# Fitting a minibinder to Zeta toxin

A phenylalanine stood out on a helix of our target, Zeta toxin from Burkholderiaceae: an oily ring in a site otherwise rich in arginines. Facing it was a minibinder of 86 residues. Every structure and outcome described here came from a model's prediction, and none from an experiment.

Target sequence: MIDVSAPLMSHNHLYRHVRDVVGVRGLAVVGVGRAGERGFQMLYRFADACDRLEACGINVIFVYPKESVRHVFDAASIRAARYRQKECLFLDEGGRFFRKPIHTKSLRAIYLDNGMQPNATTDVTLLDETWDELLRAFFAKIIGRCLH

Starting binder: MSRLDRFLERLVAEGEALPFEDSPDLDEDDDFGIYESDSGLVAFFAPEPPRALSIFDPETGATYVFTDEAILDEAEEVFAEVDRAR

Backbone model:
């Protein structure tokens, strides 16, 4: 599903691995295929959900393909406090992090436990208005597992 | 309050949110910029013809689209000023 040994490039131009960003109770990885405006809206839609996951000890990262590098760095330059204070925006520069490519206009959300083992996943399409609701439901499910 | 903030907040106050099927989805191949107000509104602006401006409000999930040439001309000025300051 993912290769935890593959490097990711942060918006600060530093290479990171999953072990560098996993929280005490795991990591939520949101991988984005080649996408335009809607793919970047998600960075701003889910601030509350990300805060709740992080309060549970689950860090959240967003992983974009290398083709998105210009827009990723543009988004990182704006004033959103999350991206200035926390390293959560990444490029799969080598194309090796996801074992299967994420389709254009699609998202893949993956929950890794604190041992970095995949525990839940969902794929959604940005072409369907339900994508926001589906992704929020995925995050809520992960939070529910954490509280038990 | 910056010129960017006043511009985006005015447009949202005067504009109408579009349903999902009518909202633009600027492609990655489009040469668009991303701009955020201090209040959290997010603008997506493609300056190459046909020009496109949308404003996303993360608090409501609404997207507003603007096609008026006078608005697009003003957008070019405002965003150029932001770009010079970056």
């Amino acid at each position: 599903m993912i290769d935890v040994s593959a490097p990711l490039m942060s918006h600060n131009h530093l290479y990171r691995h999953v072990r560098d960003v996993v929280g005490v109770r795991g990591l939520a990885v949101v991988g984005v295929g080649r996408a335009g405006e809607r793919g970047f809206q998600m960075l701003y839609r889910f601030a509350d959900a990300c805060d709740r996951l992080e309060a549970c000890g689950i860090n959240v990262i967003f992983v974009y393909p290398k083709e998105s590098v210009r827009h990723v760095f543009d988004a990182a330059s704006i004033r959103a406090a999350r991206y200035r204070q926390k390293e959560c925006l990444f490029l799969d520069e080598g194309g090796r992090f996801f074992r299967k490519p994420i389709h254009t206009k699609s998202l893949r959300a993956i929950y890794l436990d604190n041992g970095m083992q995949p525990n839940a996943t969902t794929d959604v399409t940005l072409l369907d208005e339900t994508w926001d609701e589906l992704l929020r439901a995925f995050f809520a499910k992960i939070i529910g597992r954490c509280l038990h | 309050m910056s010129r960017l903030d006043r511009f985006l907040e005015r447009l949202v106050a005067e504009g109408e949110a579009l349903p999902f099927e009518d909202s633009p989805d600027l492609d990655e191949d489009d040469d668009f910029g991303i701009y955020e107000s201090d209040s959290g509104l997010v603008a997506f602006f493609a300056p190459e013809p046909p020009r496109a401006l949308s404003i996303f409000d993360p608090e409501t999930g609404a997207t507003y689209v603007f096609t008026d040439e006078a608005i697009l001309d003003e957008a070019e000025e405002v965003f150029a000023e932001v770009d010079r300051a970056r």

The binder laid its strands across target Glu37, Phe40, Gln41 and Tyr44, while a long, acidic loop ran past target Arg34, Arg38 and Arg70. In each round, a script mutated the parent sequence, meaning the best design so far.

## Round 1: arginine in place of Phe32

Arginine in place of Phe32, in the binder's long loop, was predicted to weaken binding. The phenylalanine had rested against target Gly36 and His71, whereas arginine kept only a backbone hydrogen bond to target Arg70. Trading an aromatic ring for a positive charge near another arginine probably explained the loss. The parent sequence stayed.

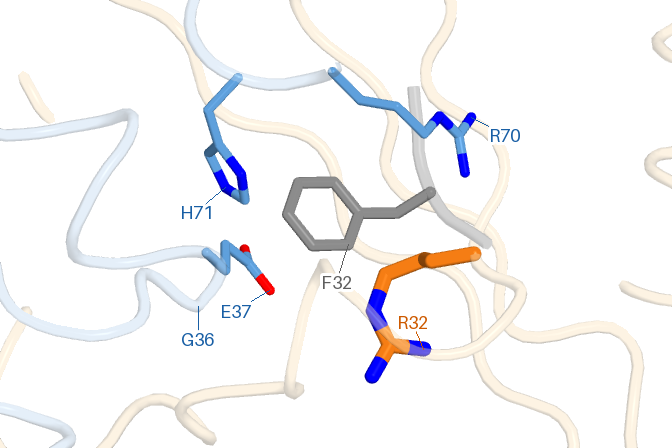
Arginine in place of Phe32 near target Gly36, Arg70 and His71, with the old side chain gray, the new one orange and target residues blue. Throughout, dashed lines are the polar contacts of just the one model drawn; the text counts only contacts that most of the models share.

## Round 2: glutamate in place of Asp25

With glutamate in place of Asp25, predicted binding was about the same. This loop aspartate had formed salt bridges with target Arg38 and Lys105. The longer glutamate kept the bridge to Arg38, and binder Asp27 picked up Lys105, so the charge pairing seemed to have been redistributed. The mutation was not kept.

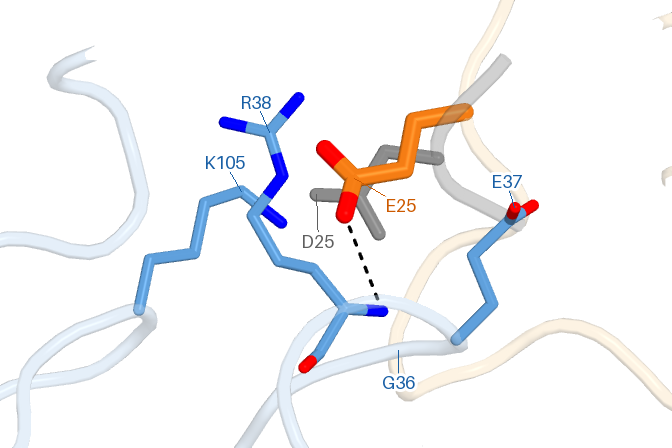
Glutamate in place of Asp25, beside target Glu37, Arg38 and Lys105.

## Round 3: tyrosine, arginine and glutamate in place of Asp31, Asp38 and Phe56

Tyrosine in place of Asp31, arginine in place of Asp38 and glutamate in place of Phe56 were together predicted to destabilize the complex severely. The binder could not be placed reliably, leaving no new contacts to interpret. In the parent sequence, loop residue Asp31 had paired with target Arg70, Asp38 had grazed target Arg79, and strand residue Phe56 had covered target Gln41 and Arg45. Any of the mutations could have contributed, and all were dropped.

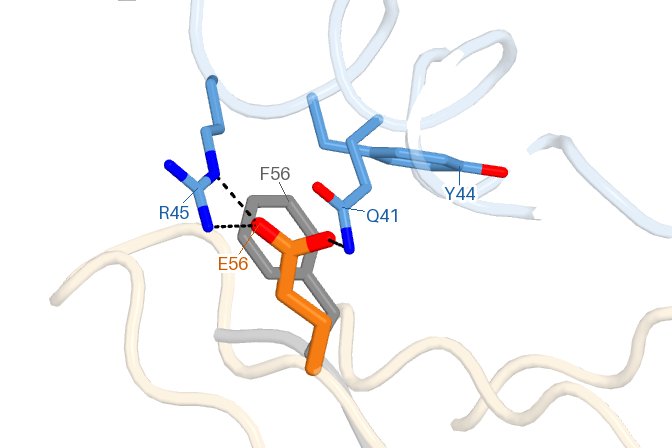
Glutamate in place of Phe56, with target Gln41, Tyr44 and Arg45.

## Round 4: tyrosine in place of Phe32

Tyrosine in place of Phe32 left predicted binding essentially unchanged. The ring gave up target Gly36 and His71 and settled against target Phe40. Unlike arginine, it found another surface to lie on, which may have balanced the loss. The parent sequence kept its phenylalanine.

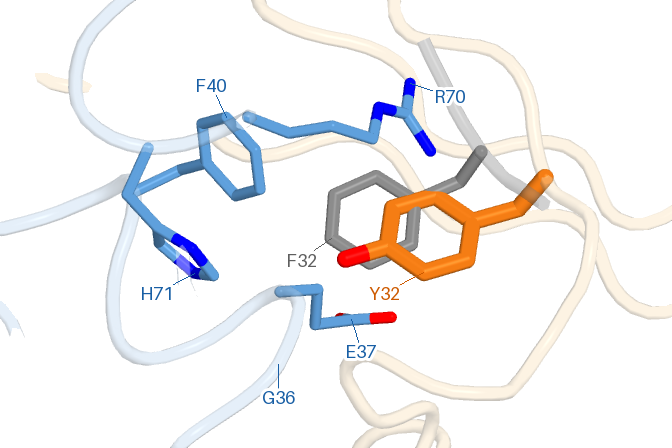
Tyrosine in place of Phe32, among target Gly36, Phe40, Arg70 and His71.

## Round 5: valine in place of Ser54

Valine in place of Ser54, on the binder's third strand, was predicted to boost binding. Serine's hydrogen bond to target Glu37 gave way to close packing against that residue, and binder Phe20 gained contact with target Gln41, Met42 and Arg45. Valine suits strands, and its nonpolar surface was perhaps worth more than a hydrogen bond that water could also supply. It entered the parent sequence.

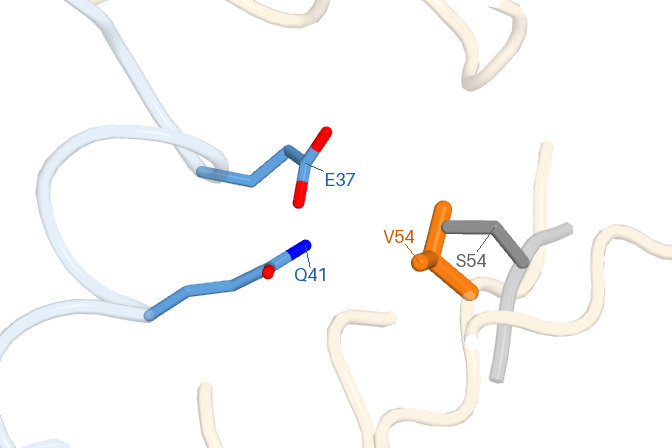
Valine in place of Ser54, facing target Glu37 and Gln41.

## Round 6: tryptophan in place of Phe32

Predicted binding was stronger with tryptophan in place of Phe32. In the current parent sequence, phenylalanine touched target Gly36, Glu37 and His71. Tryptophan held those contacts, reached target Phe40 and added a backbone hydrogen bond to His71. Its larger ring apparently spanned the surfaces that phenylalanine and tyrosine had covered separately. Trp32 was carried forward with Val54.

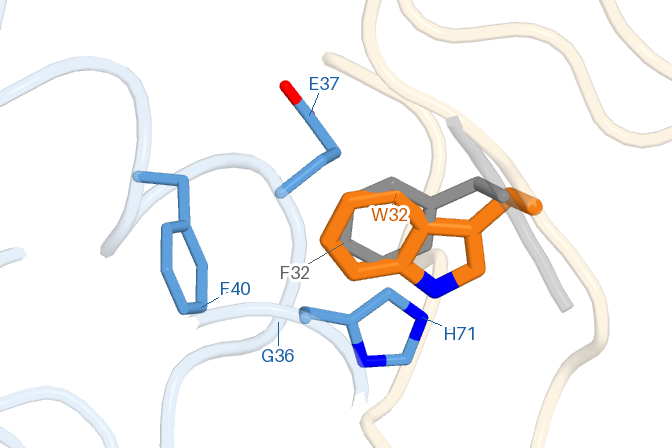
Tryptophan in place of Phe32, with target Gly36, Glu37, Phe40 and His71.

## Round 7: phenylalanine in place of Glu28

Phenylalanine in place of Glu28 was predicted to diminish binding. This loop glutamate had made a salt bridge with target Arg34, and hydrogen bonds to target Ser68 and the backbone of target Ala35 and Gly36. The ring occupied much the same spot but made none of those polar bonds, which likely accounted for the decline. Glu28 stayed.

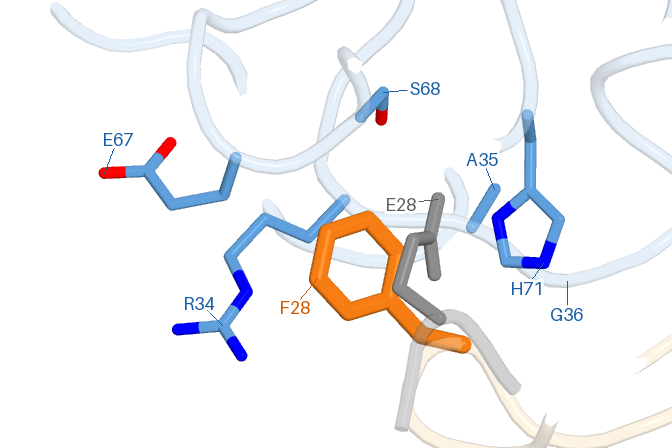
Phenylalanine in place of Glu28, near target Arg34, Ala35, Gly36 and Ser68.

## Round 8: histidine in place of Phe44

With histidine in place of Phe44, on the binder's second strand, predicted binding was far weaker. Phenylalanine had lain across target Glu37, Phe40 and Gln41. Histidine gained a hydrogen bond to Glu37 but lost Gln41, and binder Asp31 lost its salt bridge with target Arg70. A smaller, more polar ring seemed a poor cover for this central patch, and it was discarded.

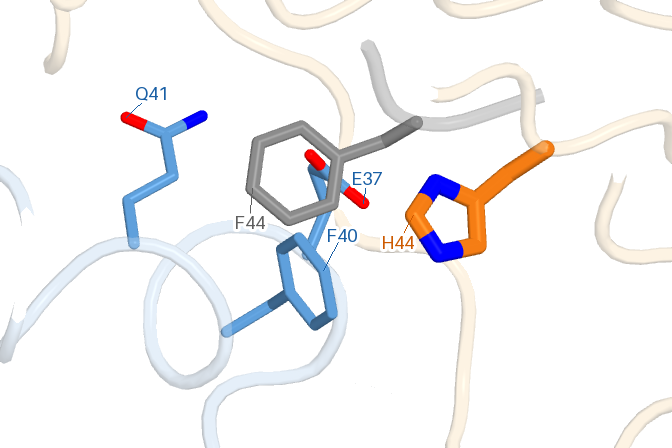
Histidine in place of Phe44, opposite target Glu37, Phe40 and Gln41.

## Round 9: methionine in place of Glu28

Methionine in place of Glu28 was predicted to weaken binding. Flexible and similar in length to glutamate, it still touched target Arg34 and Glu67, but the salt bridge and hydrogen bonds vanished. As with phenylalanine, filling the space appeared insufficient without the carboxylate. The parent sequence stood.

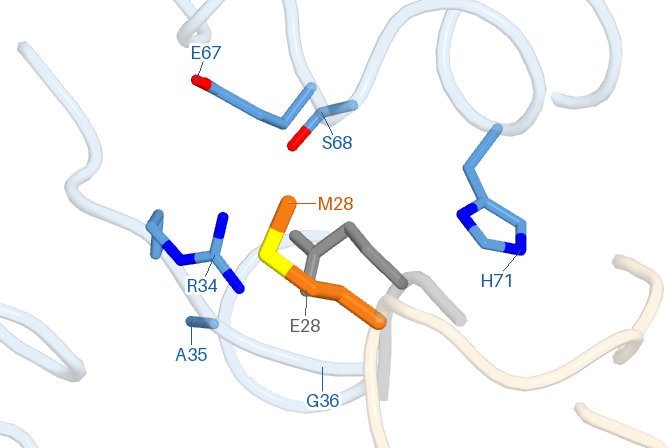
Methionine in place of Glu28, beside target Arg34, Ala35, Glu67 and Ser68.

## Round 10: glutamate, valine and asparagine in place of Asp22, Ser23 and Thr63

Glutamate in place of Asp22, valine in place of Ser23 and asparagine in place of Thr63 were jointly predicted to stabilize the complex. In the binder's loop, Glu22 made no lasting contact, while Val23 leaned against target Arg38, where serine had made a backbone hydrogen bond. On the fourth strand, Asn63 hydrogen-bonded to target Gln41, which threonine had only brushed. Either new contact could have helped, but their effects could not be separated. All three mutations joined the parent sequence.

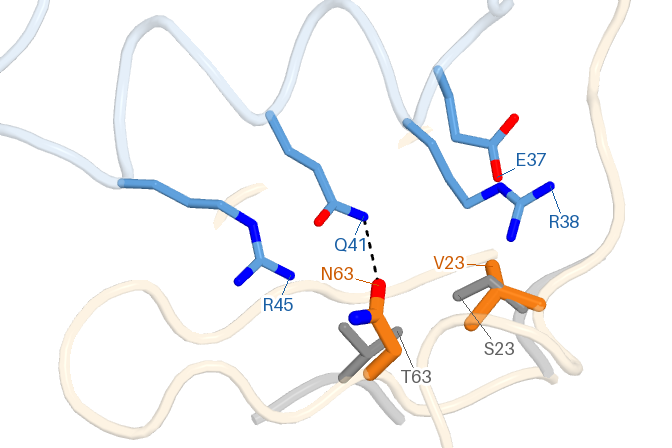
Valine in place of Ser23 and asparagine in place of Thr63, with target Arg38 and Gln41.

## Round 11: serine, phenylalanine and threonine in place of Val23, Glu28 and Asn63

Serine in place of Val23, phenylalanine in place of Glu28 and threonine in place of Asn63 were predicted to diminish binding sharply. Binder Ser23 returned to a backbone hydrogen bond with target Arg38, and Thr63 kept the bond to target Gln41. Binder Phe28 abandoned the glutamate's polar network and moved toward target Phe40 and His71, the patch Trp32 used in the parent sequence. That loss echoed round 7, though the reversions may have added to it. The set was rejected.

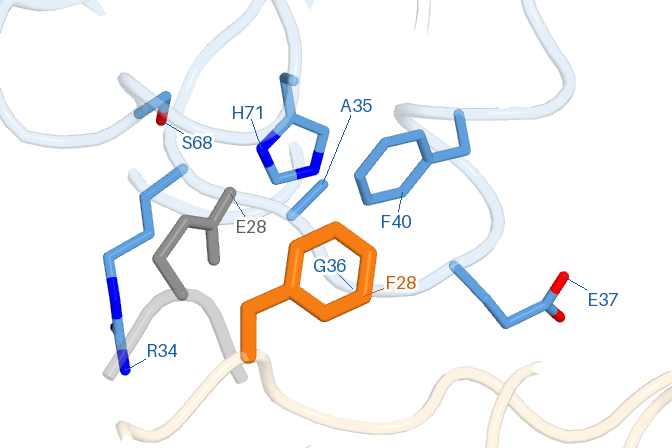
Phenylalanine in place of Glu28, with target Arg34, Phe40, Ser68 and His71.

## Round 12: glutamine, tyrosine and tryptophan in place of Asp38, Gly40 and Gly61

With glutamine in place of Asp38, tyrosine in place of Gly40 and tryptophan in place of Gly61, predicted binding was weaker. The neutral glutamine lost a loop salt bridge to target Arg79. On the binder's strands, Tyr40 found no steady partner, while Trp61 reached target Arg45 and Arg136. The lost charge, or strain from replacing glycines, may have outweighed the added surface. None was retained.

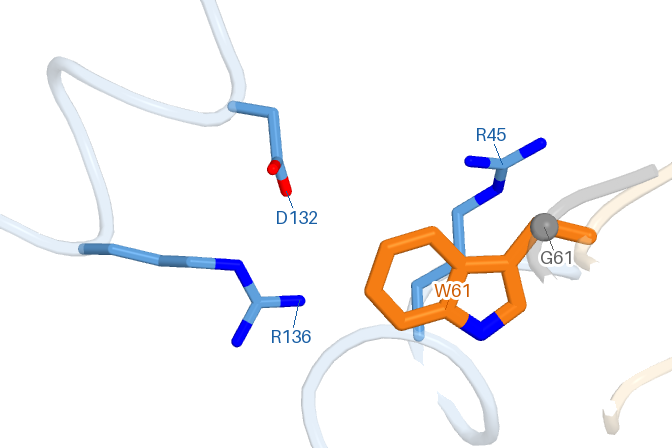
Tryptophan in place of Gly61, near target Arg45, Asp132 and Arg136.

## Round 13: glutamine, glutamate and leucine in place of Glu21, Asp29 and Trp32

Glutamine in place of Glu21, glutamate in place of Asp29 and leucine in place of Trp32, all in the long loop, were predicted to weaken binding greatly. Binder position 21 remained peripheral, but Glu29 lacked the aspartate's salt bridge to target Arg34. Leucine lost the whole patch from target Gly36 and Phe40 to His71, making only a backbone hydrogen bond to target Arg70. The missing ring was a plausible cause, though not an isolated one. The parent sequence was unchanged.

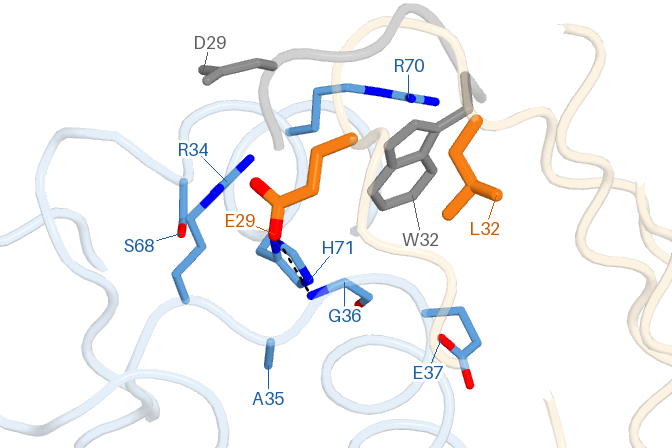
Leucine in place of Trp32 and glutamate in place of Asp29, with target Arg34, Gly36, Arg70 and His71.

## Round 14: histidine in place of Glu28

Histidine in place of Glu28 was predicted to destabilize the complex markedly. The glutamate's network shrank to a backbone hydrogen bond with target Arg34, and binder Val23 came away from target Arg38. Polarity alone apparently could not stand in for a negative charge here, and Glu28 remained.

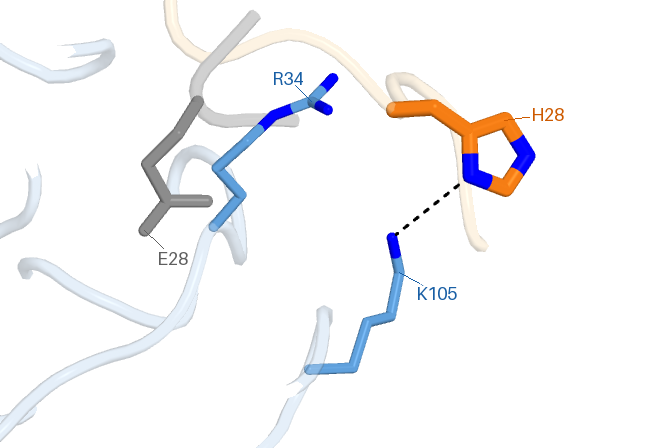
Histidine in place of Glu28, with target Arg34 and Lys105 and the old binder overlaid on the new pose.

## Round 15: serine in place of Asp25

Serine in place of Asp25 was predicted to diminish binding. The aspartate had sat near the like charge of target Glu37, but also bridged to target Arg38 and Lys105. Serine offered just a hydrogen bond to Arg38. Since glutamate had been tolerated, the charge was probably worth its repulsion. Asp25 was kept.

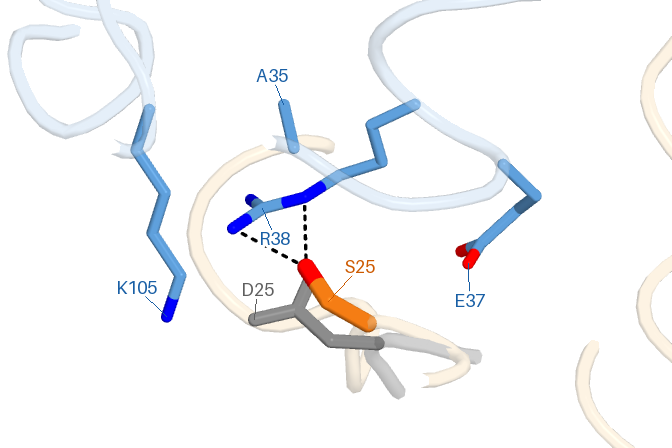
Serine in place of Asp25, beside target Glu37, Arg38 and Lys105.

## Round 16: lysine, asparagine and lysine in place of Phe20, Asp25 and Glu59

With lysine in place of Phe20, asparagine in place of Asp25 and lysine in place of Glu59, all in binder loops, predicted binding was weaker. Lys20 lost the ring's packing against target Arg38, Arg45, Leu126 and Trp131. Binder Asn25 lost the salt bridges, and position 59 had no steady contact before or after. Each mutation also made the binder less negative, which may have suited this arginine-rich site poorly. All were set aside.

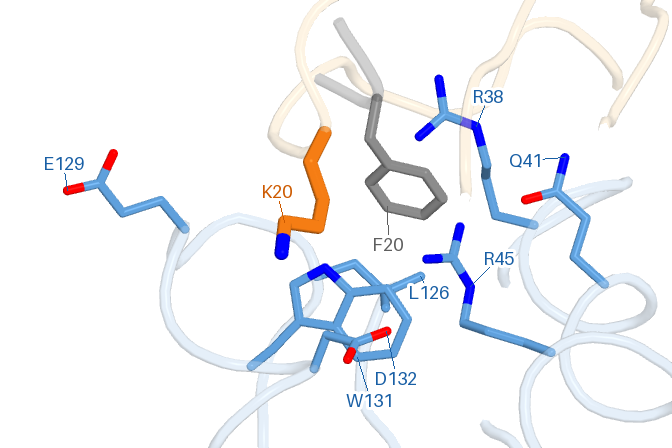
Lysine in place of Phe20, among target Arg38, Arg45, Leu126 and Trp131.

## What this target asked of a binder

The best design came from round 10, carrying Glu22, Val23, Trp32, Val54 and Asn63. Its predicted binding was far stronger than at the start, and its interface was modelled with confidence.

Final binder: MSRLDRFLERLVAEGEALPFEEVPDLDEDDDWGIYESDSGLVAFFAPEPPRALVIFDPETGANYVFTDEAILDEAEEVFAEVDRAR

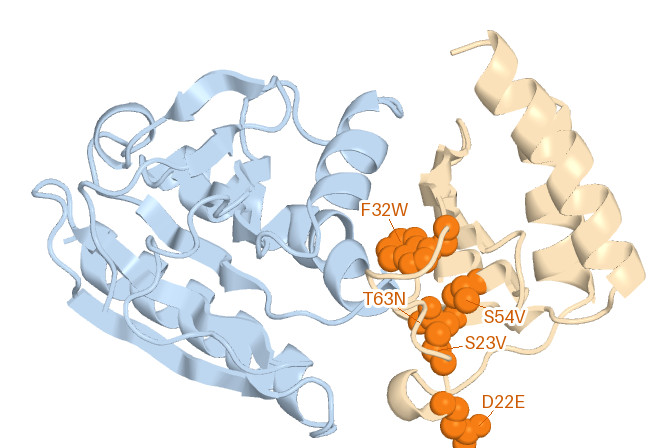
The final complex, with the target pale blue, the binder pale orange and side chains that differ from the start as orange spheres.

The predictions favored a nonpolar center: a large aromatic ring at binder position 32 spanning target Phe40 and His71, phenylalanine at 44 and valine at 54. Binder Phe20 and Phe56 extended that surface, although neither was tested alone, and Val23 and Asn63 were favored only as a group with Glu22.

Around that center, they favored acids facing the target's positive charges, above all binder Glu28 at target Arg34, and an acid at binder position 25 near target Arg38. They disfavored replacing those acids with neutral side chains, putting arginine at binder position 32, or exchanging binder Phe44 for the more polar histidine.